The target is a peptidoglycan endopeptidase from Sphingomonadaceae.

Target sequence: MEEVLGRARALIGVRFRLHGRDPATGLDCVGLVALAIARPDVGPRGYALRMDDPMRAAGWAAAADLMAGTGAAGEIVLLRPAAGQLHLGIANGSGGIVHADAGLGRVVERPGPLPWPVLARWRIKGEG

Starting minibinder sequence: PERIDVEVVKETPQDIYFVGVYRDGDKRIETFFVMAFTPELPTREAVIRAAEAWFRSYVKEVQ

This is the structural model for those sequences.
């Protein structure tokens, strides 16, 4: 379902803030994804994310009950922009992403192709 | 009448930032996006043309 991408696109222009979870004060890549997928925290552990290790990202996906991606728009994409760095974005269906970009200081769309390796894709259950 | 435009708002050696604006009567669509220089798009002019094409496609997608 394209609602995830639509929510992500509505956040384009929001300021980047490391650890940001509120669009009024800023978002990081995790904050953007959390808002795009509209996942309520069913408990304090529902969206506990640490994004410096691929195993932690995979653990987060499992804890958030995400399904493996198929390449569709609106999926969560895990990227490696540099050694020792992980990043998340929302797939736009044309080989790009919507993401909170620390270097650019805001949420932007990058149409694609991506200049970074894609390590994983996930989608939410029930949005098809 | 329909009007579609992309404006460069920032440029770095690797990327050009755009704002796209579409207007048709009361309808208005805007977005902020970034495109890279690539071997296929090695000049500023080529990137701008690609940005215009992408934004036209984006407008159709979100309508």
């Amino acid at each position: 379902m394209e609602e995830v991408l639509g929510r992500a696109r509505a956040l384009i222009g929001v300021r980047f803030r490391l650890h940001g979870r509120d669009p009024a004060t800023g978002l990081d890549c995790v904050g953007l994804v959390a808002l795009a997928i509209a996942r309520p925290d069913v408990g304090p552990r529902g969206y506990a994310l640490r994004m410096d290790d691929p195993m932690r990202a995979a653990g987060w996906a499992a804890a958030a009950d995400l399904m493996a991606g198929t390449g569709a728009a609106g999926e969560i994409v895990l990227l490696r922009p540099a050694a020792g760095q992980l990043h998340l974005g929302i797939a736009n269906g044309s080989g790009g992403i919507v993401h909170a970009d620390a270097g650019l200081g805001r949420v932007v769309e990058r149409p694609g192709p991506l200049p970074w390796p894609v390590l994983a894709r996930w989608r939410i259950k029930g949005e098809g | 009448p329909e009007r579609i435009d992309v404006e460069v708002v920032k440029e770095t050696p690797q990327d050009i930032y755009f704002v796209g604006v579409y207007r048709d009567g009361d309808k208005r669509i805007e977005t902020f996006f970034v495109m890279a220089f690539t071997p296929e798009l090695p000049t500023r002019e080529a990137v701008i043309r690609a940005a215009e094409a992408w934004f036209r496609s984006y407008v159709k997608e979100v309508q």

All structures and binding effects described here were predicted by computation, and none was measured.

The first mutant, F32E/V34P/A46E, was predicted to be unfavorable for binding compared with the starting design, which remained the running best. On the binder's third strand, F32 had rested against the target's I12, while V34 had touched the target's L104 and R110 and formed a backbone hydrogen bond with its E109. A46, in the binder's helix, had no stable contact. The mutant could not be placed reliably on the target. Proline lacks an amide hydrogen and fits poorly in strands, so it may have disrupted the backbone pairing.

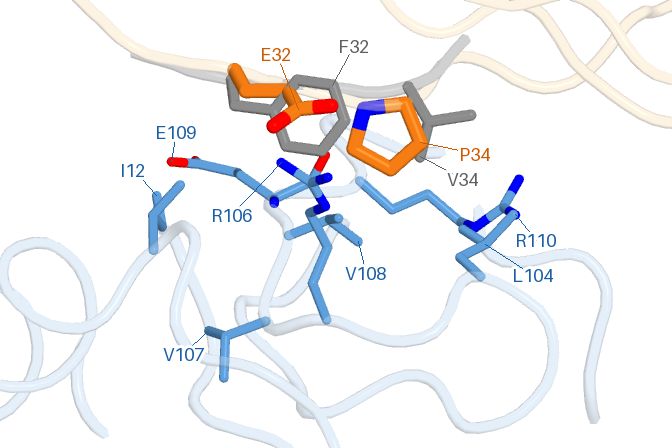
V34P and F32E are overlaid on the earlier pose near the target's I12, L104, E109 and R110, with old side chains gray, new ones orange and target residues blue. These views use one predicted model apiece and draw its polar contacts as dashes; a bond that most other predictions lack is treated as absent in the text.

In the D15H/Y17E/F33R mutant, predicted recognition of the target was much poorer than in the running best. On the binder's second strand, D15 had formed a salt bridge with the target's R110 and Y17 had lain against its L104, while F33 on the third strand had met its E109. No dependable complex emerged. Losing the charge pair and replacing both aromatic rings with charged groups could each have contributed.

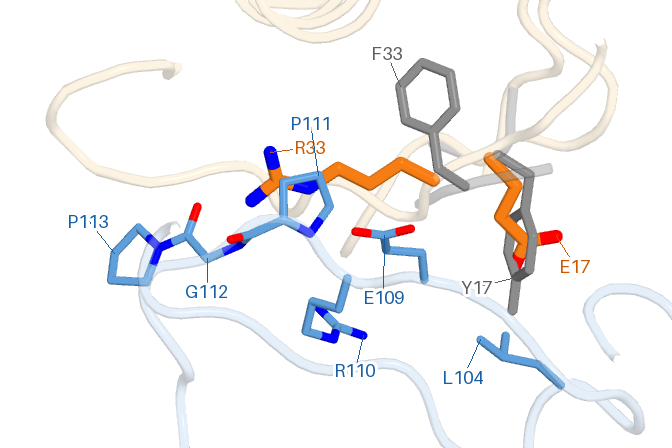
F33R and Y17E are overlaid on the earlier pose beside the target's L104, E109 and P111.

The V34D/W54V mutant was expected to leave the binder far less able to bind the target, and its position in the complex was uncertain. W54 had reached from the helix to the target's E109 and P111, a surface that valine is probably too short to cover. Aspartate at 34 also put a charge where valine had met the target's nonpolar L104.

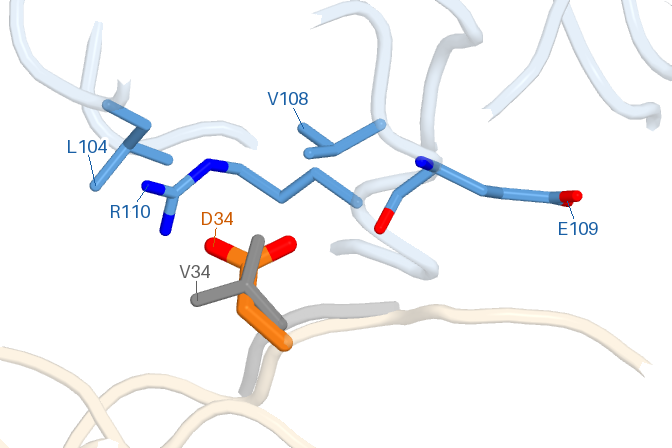
V34D is overlaid on the earlier pose among the target's L104, V108, E109 and R110.

The Y17H/T31L/Y58W mutant was modelled as binding much less tightly than the running best. Y17 had covered the target's L104, T31 on the third strand had only grazed its I12, and Y58 in the helix had leaned on its R9. With no trustworthy arrangement to inspect, the cause remained open, although histidine offers a leucine less nonpolar surface than tyrosine does.

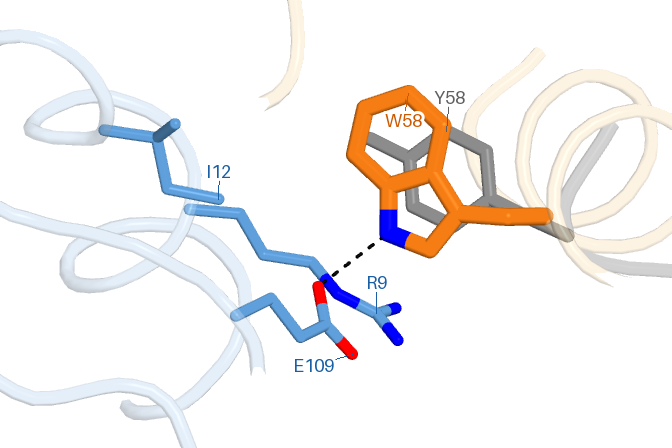
Y58W is shown with the target's R9, I12 and E109.

M35E/E61R was computed to be strongly unfavorable for binding. The binder's M35, on the third strand, had made a nonpolar contact with the target's P111, and E61, near the end of the helix, had formed a salt bridge with its R9. The mutant found no clear placement. Plausibly, glutamate suited the proline ring poorly, and arginine turned the attraction to R9 into repulsion.

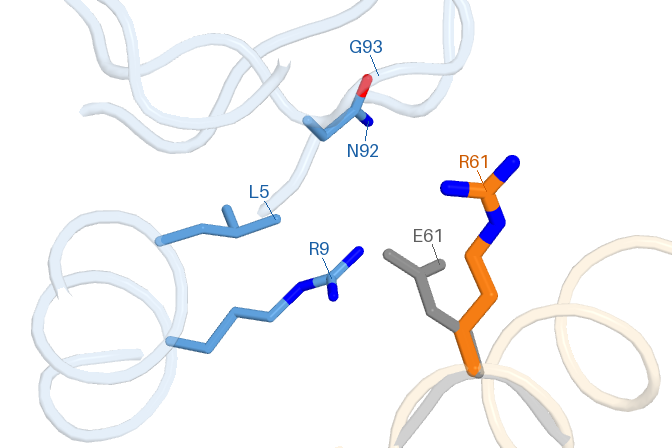
E61R is overlaid on the earlier pose near the target's L5, R9 and N92.

For F32M/Y58D, predicted recognition fell far below that of the running best, and the binding geometry was unresolved. Methionine kept position 32 nonpolar, as the target's I12 would seem to allow. Aspartate at 58 offered a charge complementary to the target's R9 but gave up the broad ring that had lain against it. That may have been the costlier edit, though the two were not separated.

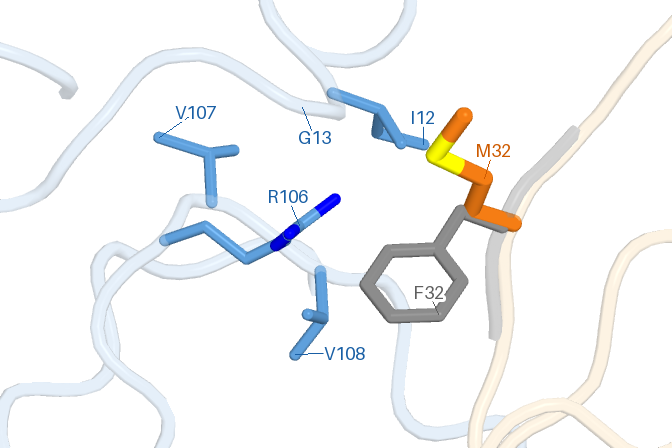
F32M is overlaid on the earlier pose near the target's I12, R106 and V108.

The D15L/V62L mutant was predicted to leave the binder much less able to bind, with no credible complex. V62, at the end of the helix, had merely brushed the target's R9, and leucine was a modest change there. Leucine at 15, however, could not replace the salt bridge to the target's R110, making that loss the likelier explanation.

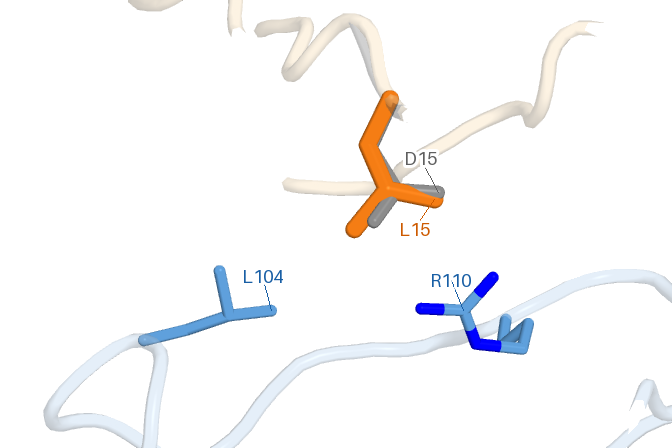
D15L is overlaid on the earlier pose with the target's L104 and R110.

The complex with Y17V/V34H/W54F was expected to be less tight than that of the running best, and its arrangement was uncertain. The binder's Y17 and V34 had both touched the target's L104, while W54 had spanned its E109 and P111. Smaller side chains at 17 and 54 and a more polar one at 34 probably covered these surfaces less well.

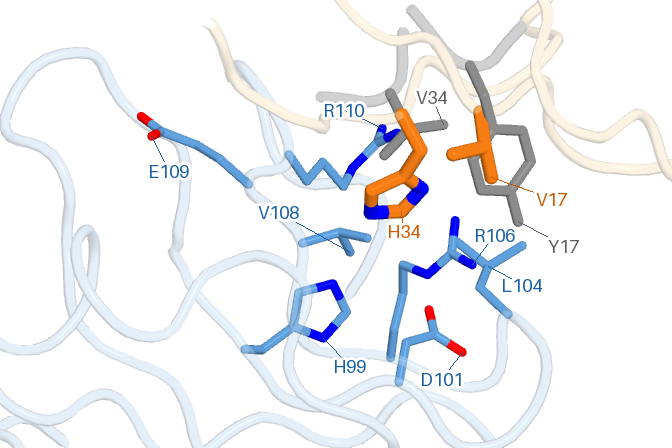
V34H and Y17V are shown near the target's L104, V108, E109 and R110.

F33L/W54Y was predicted to be highly unfavorable for binding, so the starting design remained the running best. The binder's F33 and W54 had both pressed against the target's E109, with W54 also reaching its P111. The mutant could not be positioned with confidence. Although the substitutions look conservative, shrinking both side chains may have left too little surface against that stretch of the target.

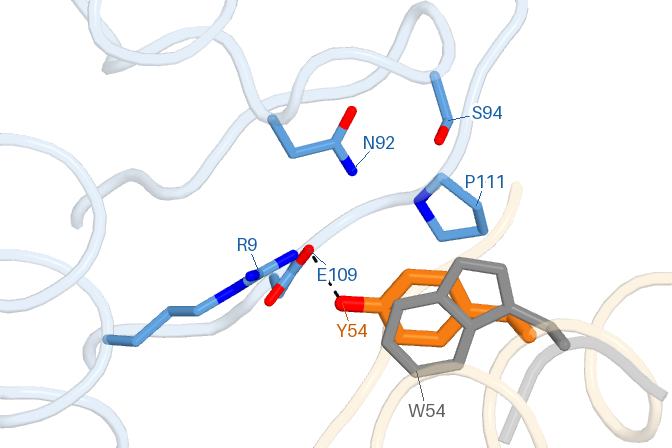
W54Y is shown with the target's R9, E109 and P111.

In the F32D/M35I/A36N mutant, predicted recognition was greatly improved, and it became the running best. All three edits lay on the binder's third strand. D32 exchanged the old contact with the target's I12 for a salt bridge with its R106, and I35 kept the contact with P111. Where A36 had scarcely reached the target's R110, N36 hydrogen-bonded to it and rested against P115. The binder's V34 also gained the target's V108, and its E40 gained P113. The new polar partners and the strand-favoring isoleucine may all have helped, but their shares could not be separated.

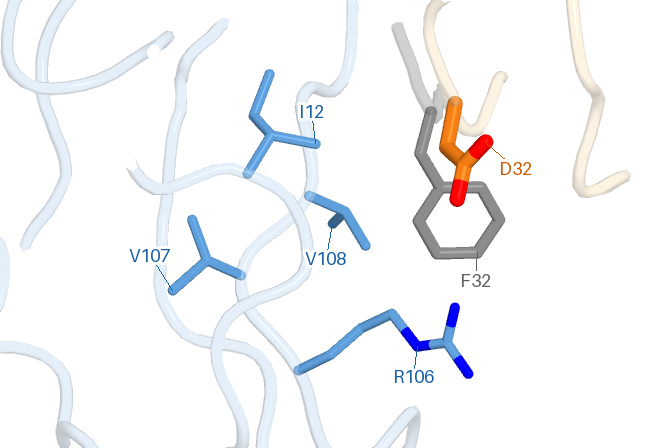
F32D is shown with the target's I12, R106 and V108.

Y17E/F33K was expected to leave the binder far less able to bind than the new running best. There, Y17 had touched the target's L104 and hydrogen-bonded to its R106, while F33 had covered its E109 and P111. The mutant had no reliable placement, even though glutamate might have paired with R106 and lysine with E109. Complementary charges apparently could not stand in for the aromatic rings.

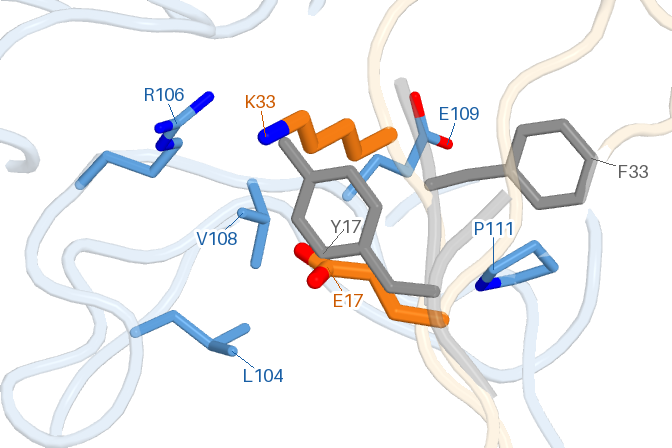
Y17E and F33K are overlaid on the earlier pose near the target's L104, R106, E109 and P111.

The V34P/A46D mutant was modelled as binding much less tightly than the running best. P34 still touched the target's V108 and R110 and added L104, but the backbone hydrogen bond to E109 was gone. D46 made no lasting contact, and the binder's Y58 lost the target's R9. This suggested that side-chain contact at 34 could not make up for broken strand pairing, though aspartate might also have destabilized the helix.

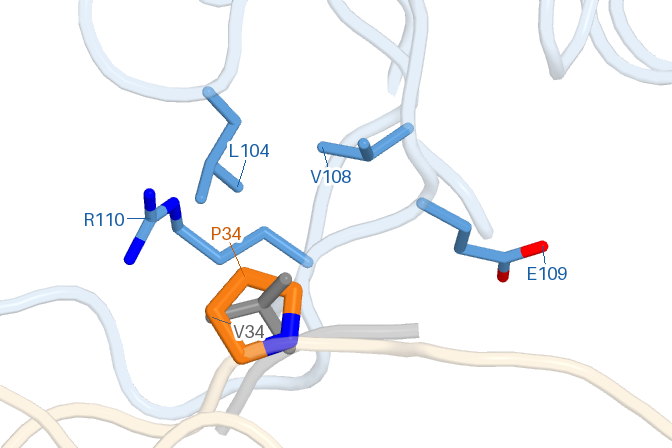
V34P is shown among the target's L104, V108, E109 and R110.

Y17F/V34I/E40R was computed to be unfavorable for binding. F17 lay against the target's L104 and R106 but, lacking a hydroxyl, lost the hydrogen bond to R106. I34 preserved the backbone bond to the target's E109 and added contact with L104. In the loop after the binder's third strand, R40 gave up the contact E40 had made with the target's P113. The losses may have outweighed the extra nonpolar contact.

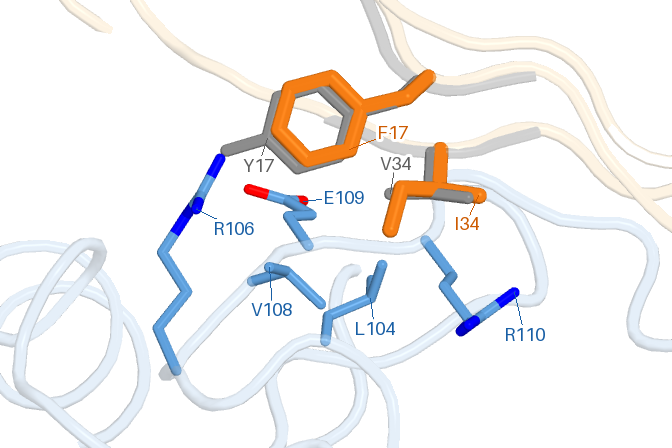
V34I and Y17F are shown with the target's L104, R106, V108 and R110.

With G20A/V34P, predicted recognition was much poorer than in the running best. Position 20, on the binder's second strand, had no persistent target contact as either glycine or alanine. P34 again touched the target's L104, V108 and R110 without the backbone bond to E109, and the binder's Y17 lost L104. Proline had now appeared with different companion edits and fared badly each time, pointing to a need for an intact strand backbone here.

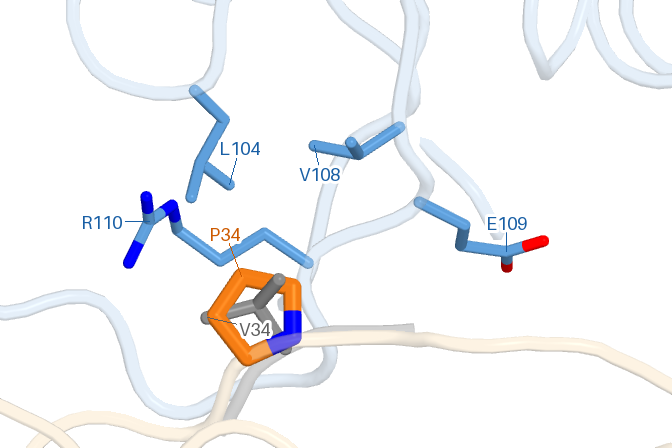
V34P is shown beside the target's L104, V108, E109 and R110.

The N36D/E40D/L41S mutant was predicted to leave the binder far less able to bind. D36 turned the hydrogen bond with the target's R110 into a salt bridge and kept P115, while the binder's D32 gained contact with the target's I12 and a backbone bond to E109. However, the shorter loop residues D40 and S41 both lost the target's P113. That loss may have mattered, or aspartate may have suited position 36 less well than its salt bridge implied.

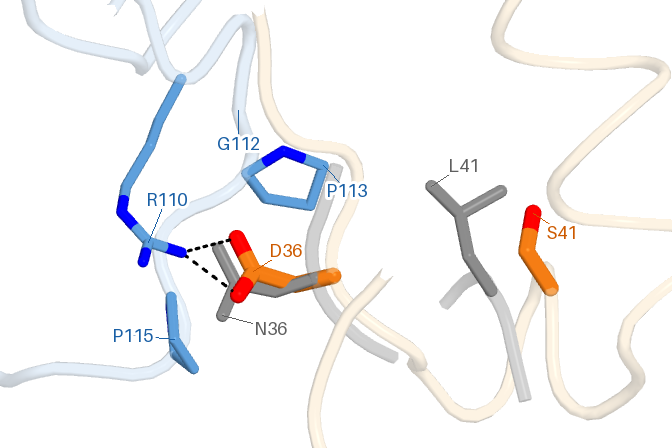
N36D and L41S are shown with the target's R110, P113 and P115.

The complex with D32I/S57G was predicted to be much tighter, and this mutant became the running best, retaining I35 and N36. I32 gave up the salt bridge to the target's R106, nestled against its I12 and V108, and formed a backbone hydrogen bond with E109. A branched, strand-favoring side chain plausibly suited both that nonpolar patch and the pairing. Position 57, in the helix, had no stable target contact before or after, so the effect of glycine was unclear.

Neighboring contacts shifted too. K10, on the binder's first strand, now touched the target's L104 and hydrogen-bonded to the backbone of G103, and Y17 switched its hydrogen bond from the target's R106 to D101. The binder's V34 and E40 lost the target's V108 and P113, respectively.

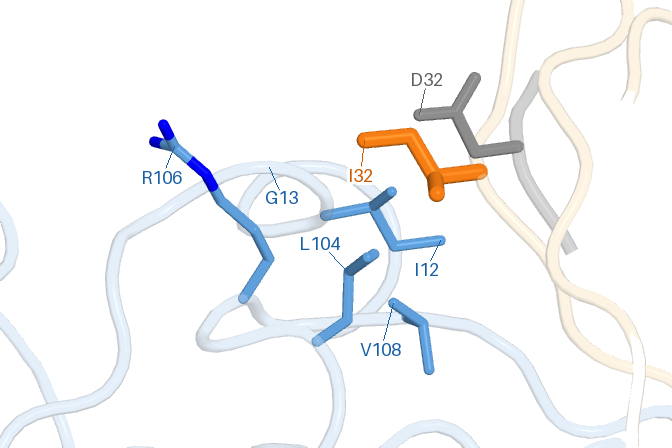
D32I is shown with the target's I12, R106 and V108.

V34E/W54V/E61Y was expected to be strongly unfavorable for binding relative to this running best, and it yielded no dependable complex. Glutamate put a negative charge on the strand that paired with the target's E109, valine removed the large ring covering its E109 and P111, and tyrosine could not form the salt bridge to its R9. Any of these could have been responsible.

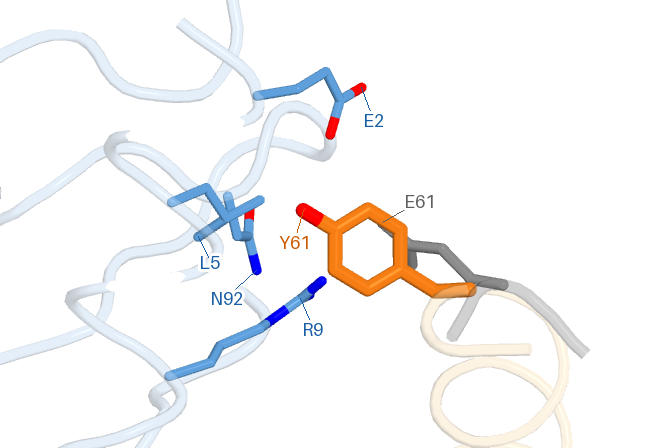
E61Y is overlaid on the earlier pose near the target's L5, R9 and N92.

In the W54Y/Y58W/E61Q mutant, predicted recognition was far poorer than in the running best. Y54 kept contact with the target's P111, and both Y54 and W58 hydrogen-bonded to its E109. Yet W58 no longer lay against the target's R9, neutral Q61 only skimmed that arginine, and the binder's F33 lost P111. The new hydrogen bonds apparently did not repay the loosened hold on R9 and P111.

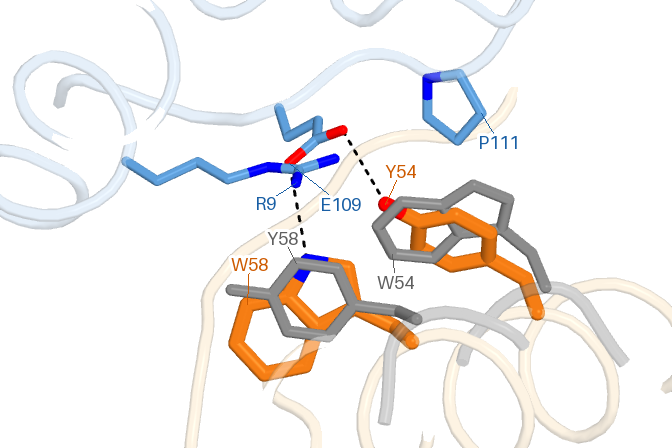
W54Y and Y58W are shown with the target's R9, E109 and P111.

V34I/E61K was modelled as leaving the binder much less able to bind. I34 kept the contact with the target's R110 and the backbone bond to E109 while adding V108, and the binder's N36 gained a hydrogen bond to the backbone of the target's P113. K61 lost the salt bridge to the target's R9 and made only glancing contact with S94. Charge reversal was the more evident cause, although isoleucine at 34 was never tested alone.

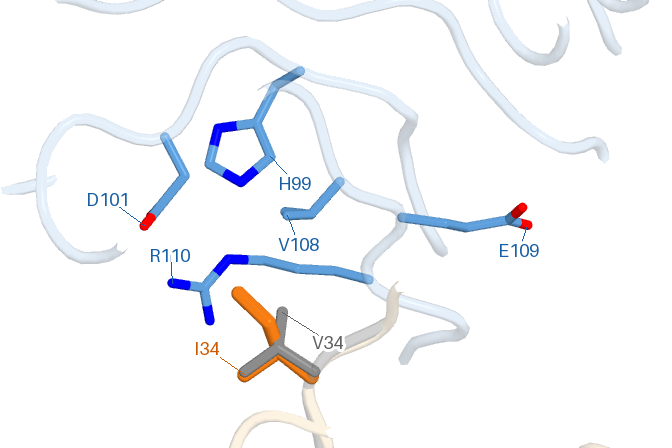
V34I is shown with the target's V108, E109 and R110.

The best design overall was the D32I/S57G mutant, which differed from the start by F32I/M35I/A36N/S57G. It was predicted to bind far better than the starting design, with a confidently modelled interface.

Final sequence: PERIDVEVVKETPQDIYFVGVYRDGDKRIETIFVINFTPELPTREAVIRAAEAWFRGYVKEVQ

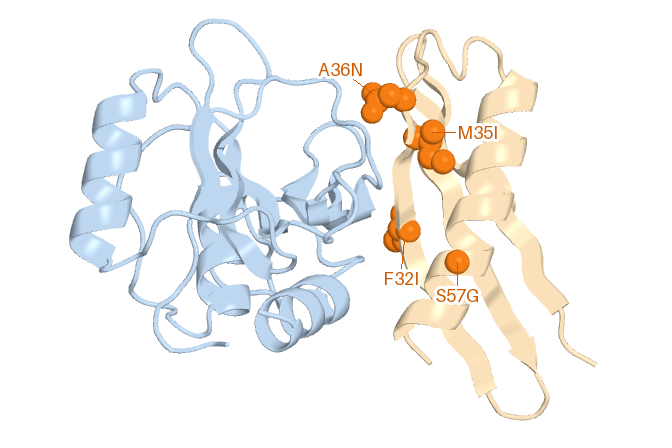
The whole final complex is shown with the target pale blue, the binder pale orange and the side chains that differ from the start as orange spheres.

The predictions favored a binder whose third strand paired with the target's backbone at E109 through positions 32 and 34. The preferred side chains were isoleucine at 32 against the target's I12 and V108, valine at 34 beside R110, isoleucine at 35 against P111, and asparagine at 36 for R110 and P115. Position 32 also accommodated aspartate, which paired with the target's R106 instead.

Around that strand, the predictions favored large aromatic residues: the binder's F33 and W54 over the target's E109 and P111, Y17 against L104 and hydrogen-bonded to D101, and Y58 against R9. The binder's acidic D15 and E61 matched the target's R110 and R9, and its K10 reached the loop at G103 and L104.

They disfavored proline or acidic residues at 34, smaller or charged replacements for the aromatic residues, and loss of the negative charge at 15 or 61. An added hydrogen bond or salt bridge did not ensure better predicted binding when established contacts were lost. Because every mutant combined edits, these preferences for individual positions remained inferences.